The target was the competence protein ComFB from Alicyclobacillus.

Target sequence: MLVNVTELLVRHAMSEMEWRRRLPCDCEQCRDDVMALALNQLSPRYVSTDRGEAYVKAQYMNSQLQMDIVRELAVSLQRVANNPRHTGS

Starting minibinder sequence: SEEEREEAIKQLEEFLKEMEKEFKENIKEAKEEGFSEEQIELMAPFYKVFVSLNIEIYLDILEELDQ

Computed backbone of the complex, before any changes:
Amino acid sequence: MLVNVTELLVRHAMSEMEWRRRLPCDCEQCRDDVMALALNQLSPRYVSTDRGEAYVKAQYMNSQLQMDIVRELAVSLQRVANNPRHTGS
Amino acid sequence: SEEEREEAIKQLEEFLKEMEKEFKENIKEAKEEGFSEEQIELMAPFYKVFVSLNIEIYLDILEELDQ
Repeated sequence: MLVNVTELLVRHAMSEMEWRRRLPCDCEQCRDDVMALALNQLSPRYVSTDRGEAYVKAQYMNSQLQMDIVRELAVSLQRVANNPRHTGS
Repeated sequence: SEEEREEAIKQLEEFLKEMEKEFKENIKEAKEEGFSEEQIELMAPFYKVFVSLNIEIYLDILEELDQ
């Protein structure tokens, strides 16, 4: 199976719910909007999962990619917080 | 063994120190790019998630390799 490590790391960061308190809305749409904005600014990193679980896990420990994701999620979270779609603004 | 476990923990601590250094550099770069203080504060929750993830993965890999 082919996976995008960038997407998986973004999804993992968003699985913690502390960031939700920073949004005026705690809905799935806002979460998806934050992830979409961030992913569209990040480079994909595709790997095959048939190389083994340890190999795929080692690809996750990319601290430079993690730092890039931290920055993009912070930008995206603020943009969604300032202009949530469900209010029609 | 206990000695191997202690050495592995020490290596993980060194990795986390380097990761924190990278995070401080990431904050410095964000400020240079014009990030607001509010945006900078939003970086911390995501960084902490990745710290926890790296600890988990590191320990899983060491367990698999020690077997």

However plausible, the structures and binding effects described here were all computed, not measured.

The first round, V49->G, left predicted binding about the same. In the binder's second helix, V49 had rested against target H12 and E16, which glycine only grazed, while binder E38 gained a hydrogen bond to target Q78. Valine apparently contributed little, and the starting design remained the parent.

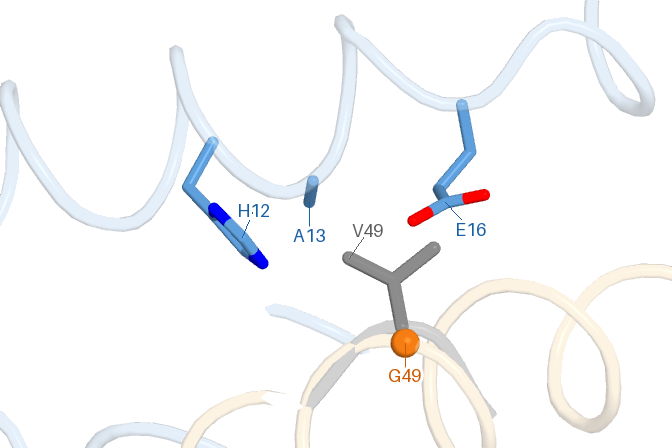
V49->G beside target H12, A13 and E16, with the old side chain in gray, the new one in orange and target residues in blue. Here and below, any dashes link polar atoms that lie close in one sampled model; the discussion ignores those that don't recur across predictions.

E22->N, in the first helix, gave neither a better nor a poorer predicted binder. Glutamate had hydrogen-bonded to target S63 and leaned on M67, whereas the shorter asparagine scarcely reached S63. Those contacts seemed dispensable, but the replacement was not kept.

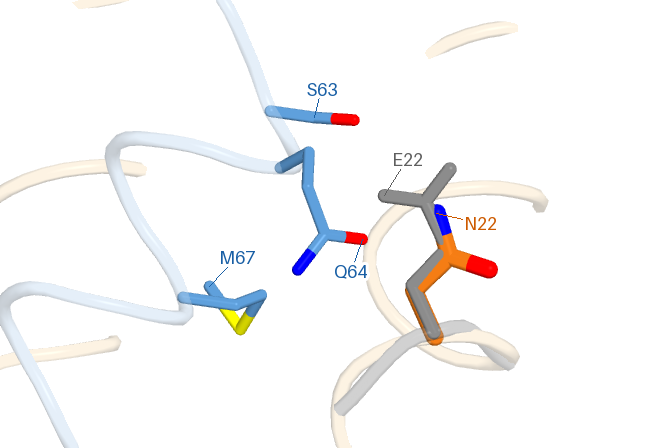
E22->N near target S63, Q64 and M67.

With L53->V, predicted binding was again level and the parent stayed. Both side chains met target H12 from the second helix, suggesting that this contact did not need leucine's length.

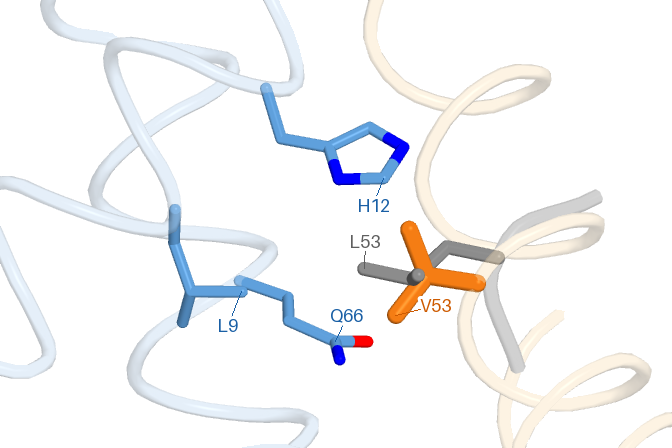
L53->V with target L9, H12 and Q66.

The replacement V49->I produced a better predicted binder, which became the parent. Where valine had touched target H12 and E16, isoleucine kept E16 and exchanged H12 for A13 and M17. Its extra carbon probably brought it within reach of nonpolar surface better suited to an aliphatic side chain. Valine's falling short of that surface would also explain why glycine had cost so little.

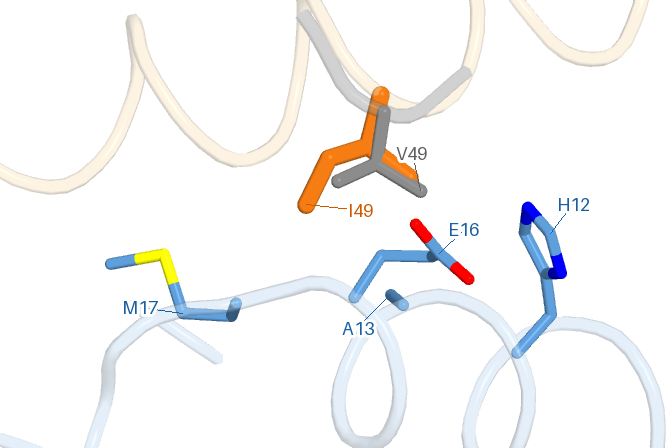
V49->I among target H12, A13, E16 and M17.

P45->E made no appreciable difference to predicted binding and was set aside. Like proline, glutamate lay against target M17 from the second helix, and it added a salt bridge to target R22. An exposed ion pair often barely repays the cost of shedding water, which may have been the case here.

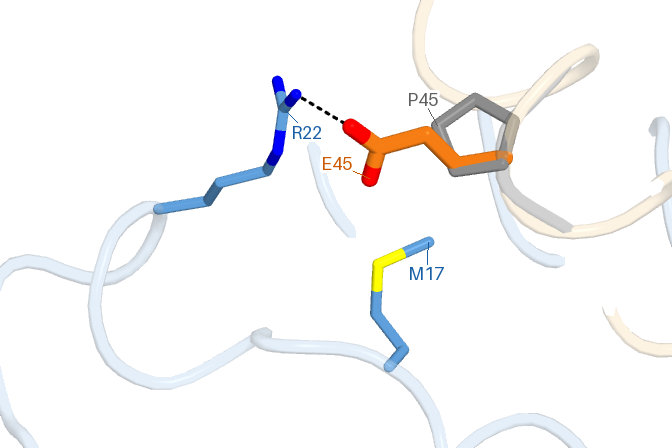
P45->E beside target M17 and R22.

The next round, Y58->H, yielded a predicted binder comparable to the parent. Tyrosine, late in the second helix, had touched target M61; histidine made no lasting target contact, although binder F46 picked up target A74. The tyrosine contact appeared peripheral, and the parent was retained.

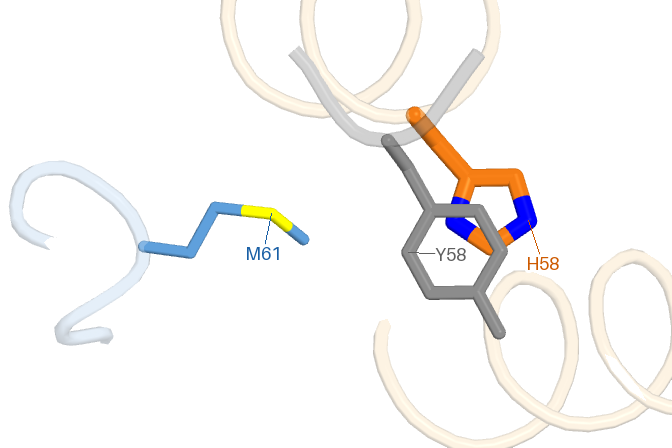
Y58->H near target M61.

Predicted binding was likewise unmoved by L42->V, which was not adopted. From early in the second helix, valine reached target R22, A74 and L77 just as leucine had, so the smaller hydrophobic residue seemed sufficient.

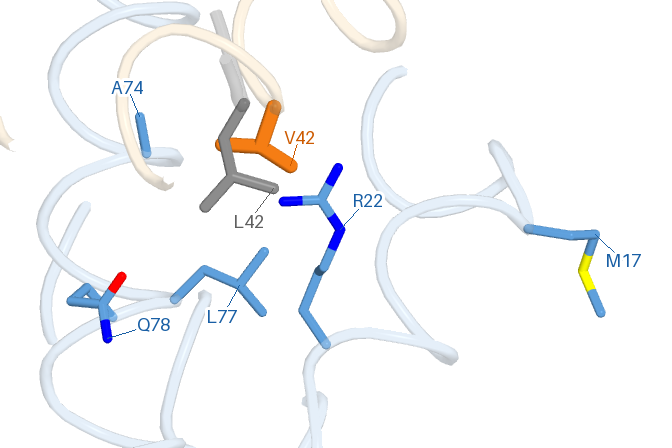
L42->V with target R22, A74 and L77.

N26->L made the design a better predicted binder and was carried forward alongside I49. In the first helix, asparagine had hydrogen-bonded to the backbone of target M67 and contacted M67 and R71. Leucine gave up the bond and settled against target V70 and R71, while binder M43 gained contact with target A74. Covering valine and the aliphatic stem of arginine with a nonpolar group was probably worth more than a hydrogen bond that had to compete with water.

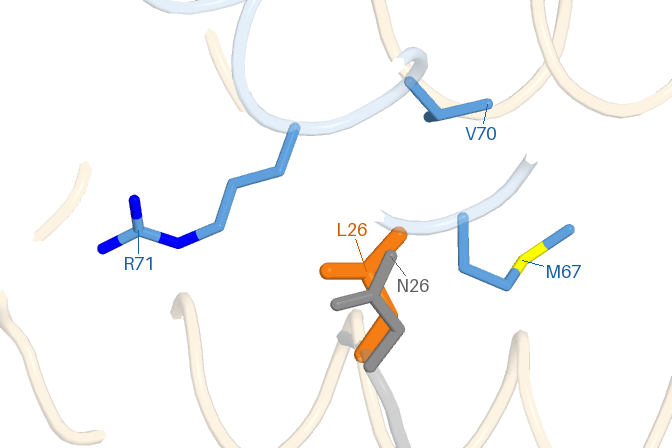
N26->L among target M67, V70 and R71.

Against this new parent, I49->A was a poorer predicted binder. Alanine made a backbone hydrogen bond to target H12 but lost isoleucine's contacts with E16 and M17. Elsewhere, binder F46 parted from target M14 and M17, and binder E22 took the place of M19 against target M67. The result supported the inference that position 49 benefited from reaching M17, and isoleucine stayed.

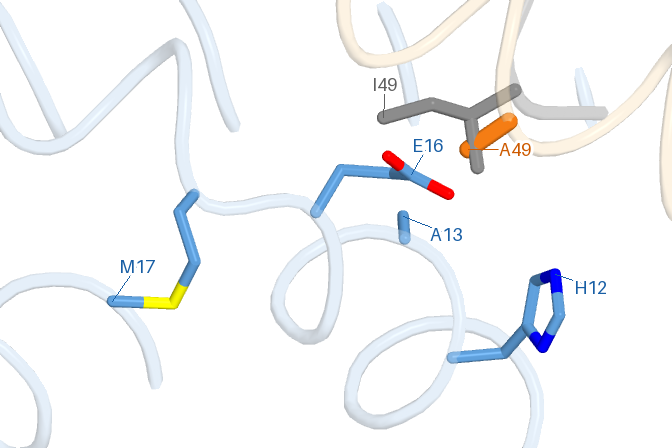
I49->A with target H12, A13, E16 and M17.

A much poorer predicted binder resulted from F50->H. From the middle of the second helix, phenylalanine had sat among target L9, A13, Q66, I69 and V70. The variant could not be placed reliably on the target, so its contacts were unknown. A smaller, polar ring was presumably ill suited to this largely hydrophobic site.

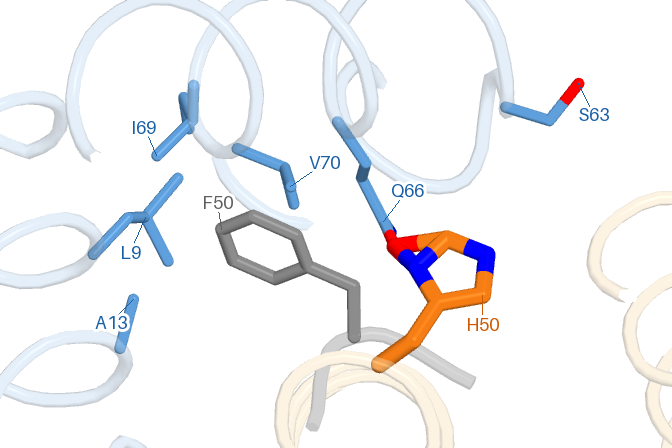
F50->H with target L9, A13, Q66, I69 and V70.

F46->I roughly matched the parent as a predicted binder, without displacing it. One helical turn from F50, the ring had spanned target A13, M14, M17, V70, L73 and L77. Isoleucine retained M17, V70 and L73, and binder I49 gained target A13. Nonpolar cover of this part of the patch was apparently enough.

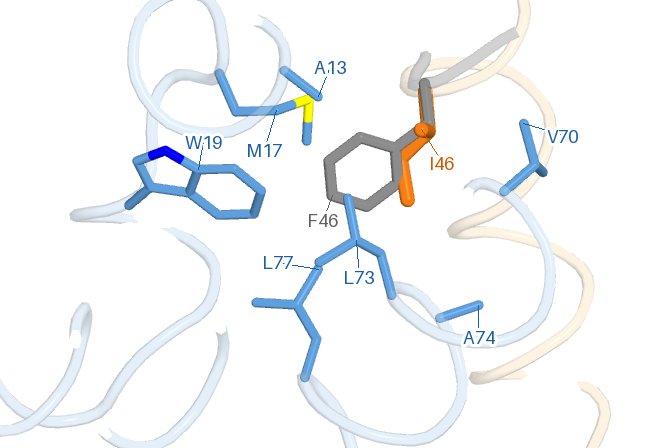
F46->I among target A13, M17, V70, L73 and L77.

With F50->Y, the design became a far poorer predicted binder. Phenylalanine's fit against target L9, A13, Q66, I69 and V70 gave way to a complex too uncertain to interpret. Since tyrosine adds only a hydroxyl, the site probably lacked either room or a partner for that group, consistent with its intolerance of histidine.

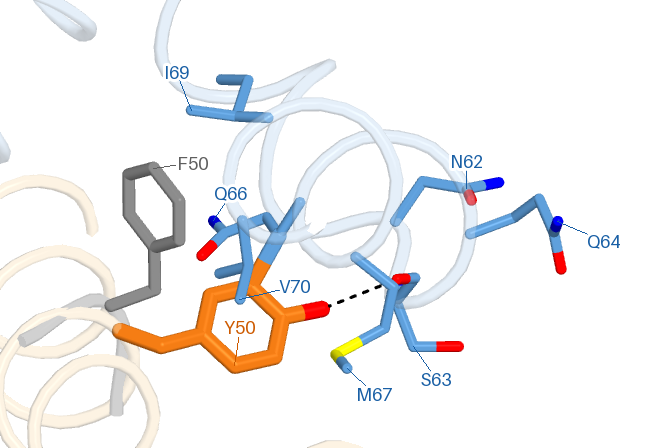
F50->Y near target Q66, M67, I69 and V70.

The round testing N54->Y also gave a much poorer predicted binder. Both residues touched target M61 from the second helix, but tyrosine lost asparagine's hydrogen bond to target Q66. Binder M19 also left target M67, and binder E64 moved away from both its salt-bridge partner, target K57, and the like-charged E53. A new salt bridge from binder E41 to target R22 and contact between binder I49 and target A13 did not compensate. The bulky ring may have shifted the binder as well as removing a polar anchor.

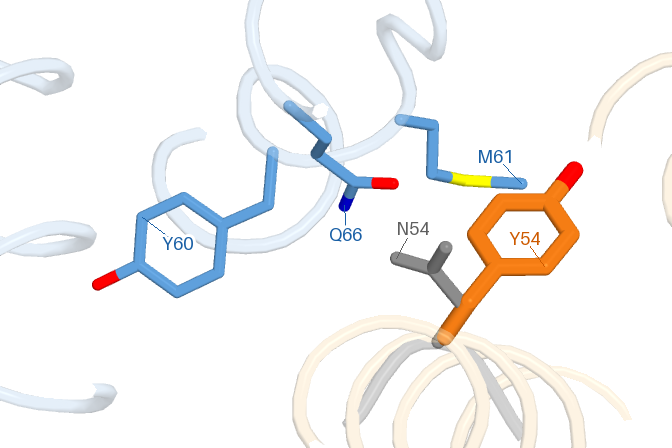
N54->Y beside target Y60, M61 and Q66.

E33->G had little effect on predicted binding and was not retained. Glutamate, toward the end of the first helix, had formed a salt bridge with target R71, whereas glycine had no persistent partner. As at position 45, an ion pair seemed to count for little.

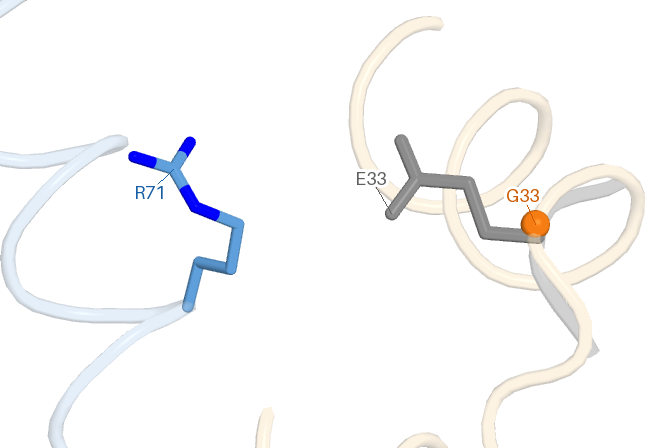
E33->G near target R71.

The P45->K variant was no better or poorer a predicted binder than the parent. Lysine preserved proline's contact with target M17 and also lay along R22, bringing positive charges together. Since neither charge had mattered at this position, solvent probably screened the interaction, and proline stayed.

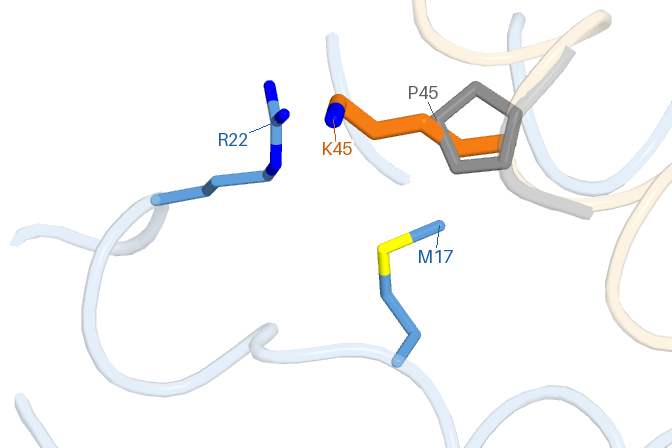
P45->K with target M17 and R22.

F46->Y left the design a far poorer predicted binder. Tyrosine still met target A13, M17, V70 and L73 but lost M14 and L77, while binder I49 gained target A13. The lost contacts did not explain the outcome, because isoleucine had shed them harmlessly. A likelier cause was the cost of burying a hydroxyl in a hydrophobic patch.

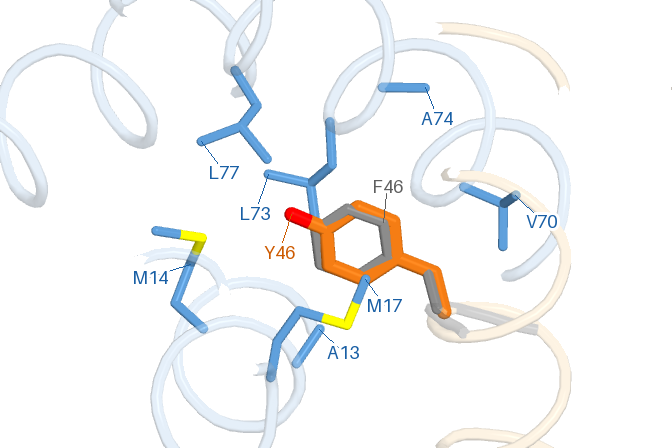
F46->Y among target A13, M14, M17, V70, L73 and L77.

A poorer predicted binder also came from M43->L. Methionine had extended from the second helix across target V70, R71 and A74, and leucine no longer reached R71. Binder E64 lost its salt bridge to target K57, although binder I49 gained target A13. The flexible, unbranched methionine may have followed this surface more closely than leucine could.

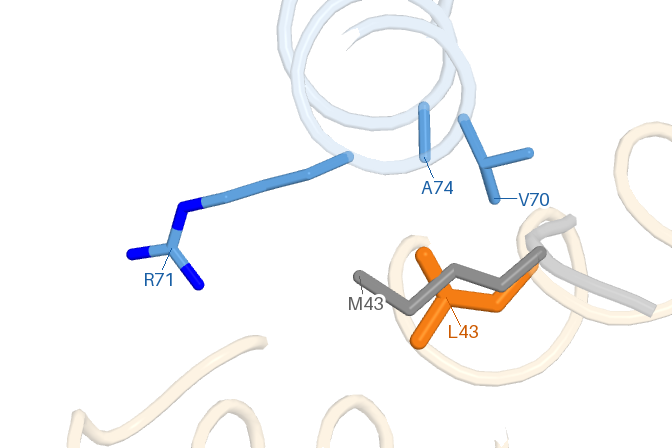
M43->L beside target V70, R71 and A74.

F23->L proved a much poorer predicted binder. Phenylalanine had pressed against target M67 from the first helix, and no dependable arrangement of the complex emerged with leucine. That contact alone hardly explained so large an effect; the ring may also have braced the binder's helices against each other.

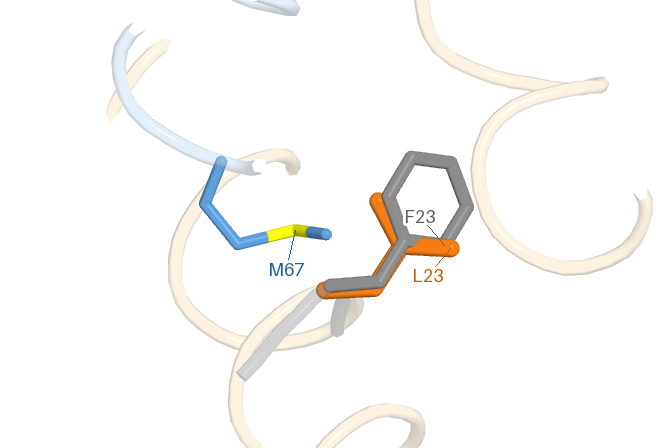
F23->L near target M67, with the variant laid onto the parent's pose.

After F46->L, predicted binding was essentially unchanged, and the parent stood. Like isoleucine, leucine held target M17, V70 and L73 while giving up A13, M14 and L77. Position 46 thus appeared to need hydrophobic character more than an aromatic ring.

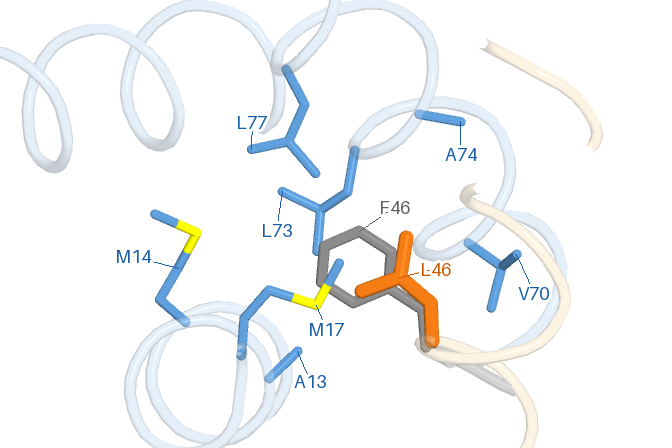
F46->L with target A13, M14, M17, V70, L73 and L77.

The best design overall carried V49->I + N26->L and was a far better predicted binder than the starting design, with a confidently modelled interface.

Final sequence: SEEEREEAIKQLEEFLKEMEKEFKELIKEAKEEGFSEEQIELMAPFYKIFVSLNIEIYLDILEELDQ

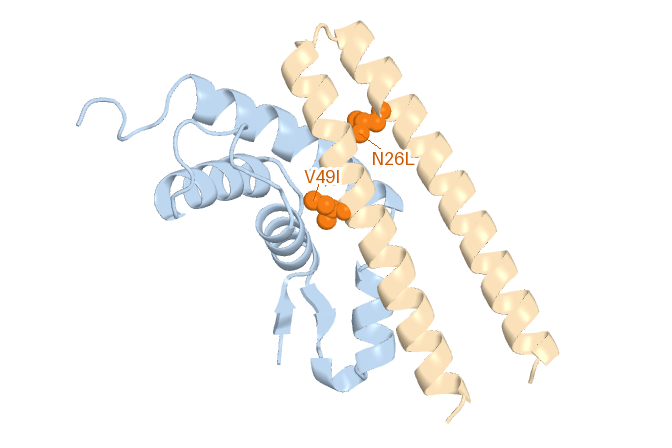
The final complex, with the target in pale blue, the binder in pale orange and the side chains changed by V49->I + N26->L as orange spheres.

Taken together, the predictions favored a binder that covered the nonpolar surface of ComFB around A13, M17, M67, V70 and L73 with well-fitting hydrophobic side chains. On the binder, this meant phenylalanine at positions 23 and 50, methionine at 43, and phenylalanine, isoleucine or leucine at 46. They also favored leucine at 26, against target V70 and R71, and isoleucine at 49, long enough to reach target M17. At binder position 54 they preferred a compact asparagine, hydrogen-bonded to target Q66. The changes to avoid were polar rings at 46 or 50, a bulky ring at 54, leucine at 23 or 43, and shortening of I49. Adding a salt bridge at 45 or removing one at 33 made little predicted difference, as did the smaller side chains tried at 22, 42, 53 and 58.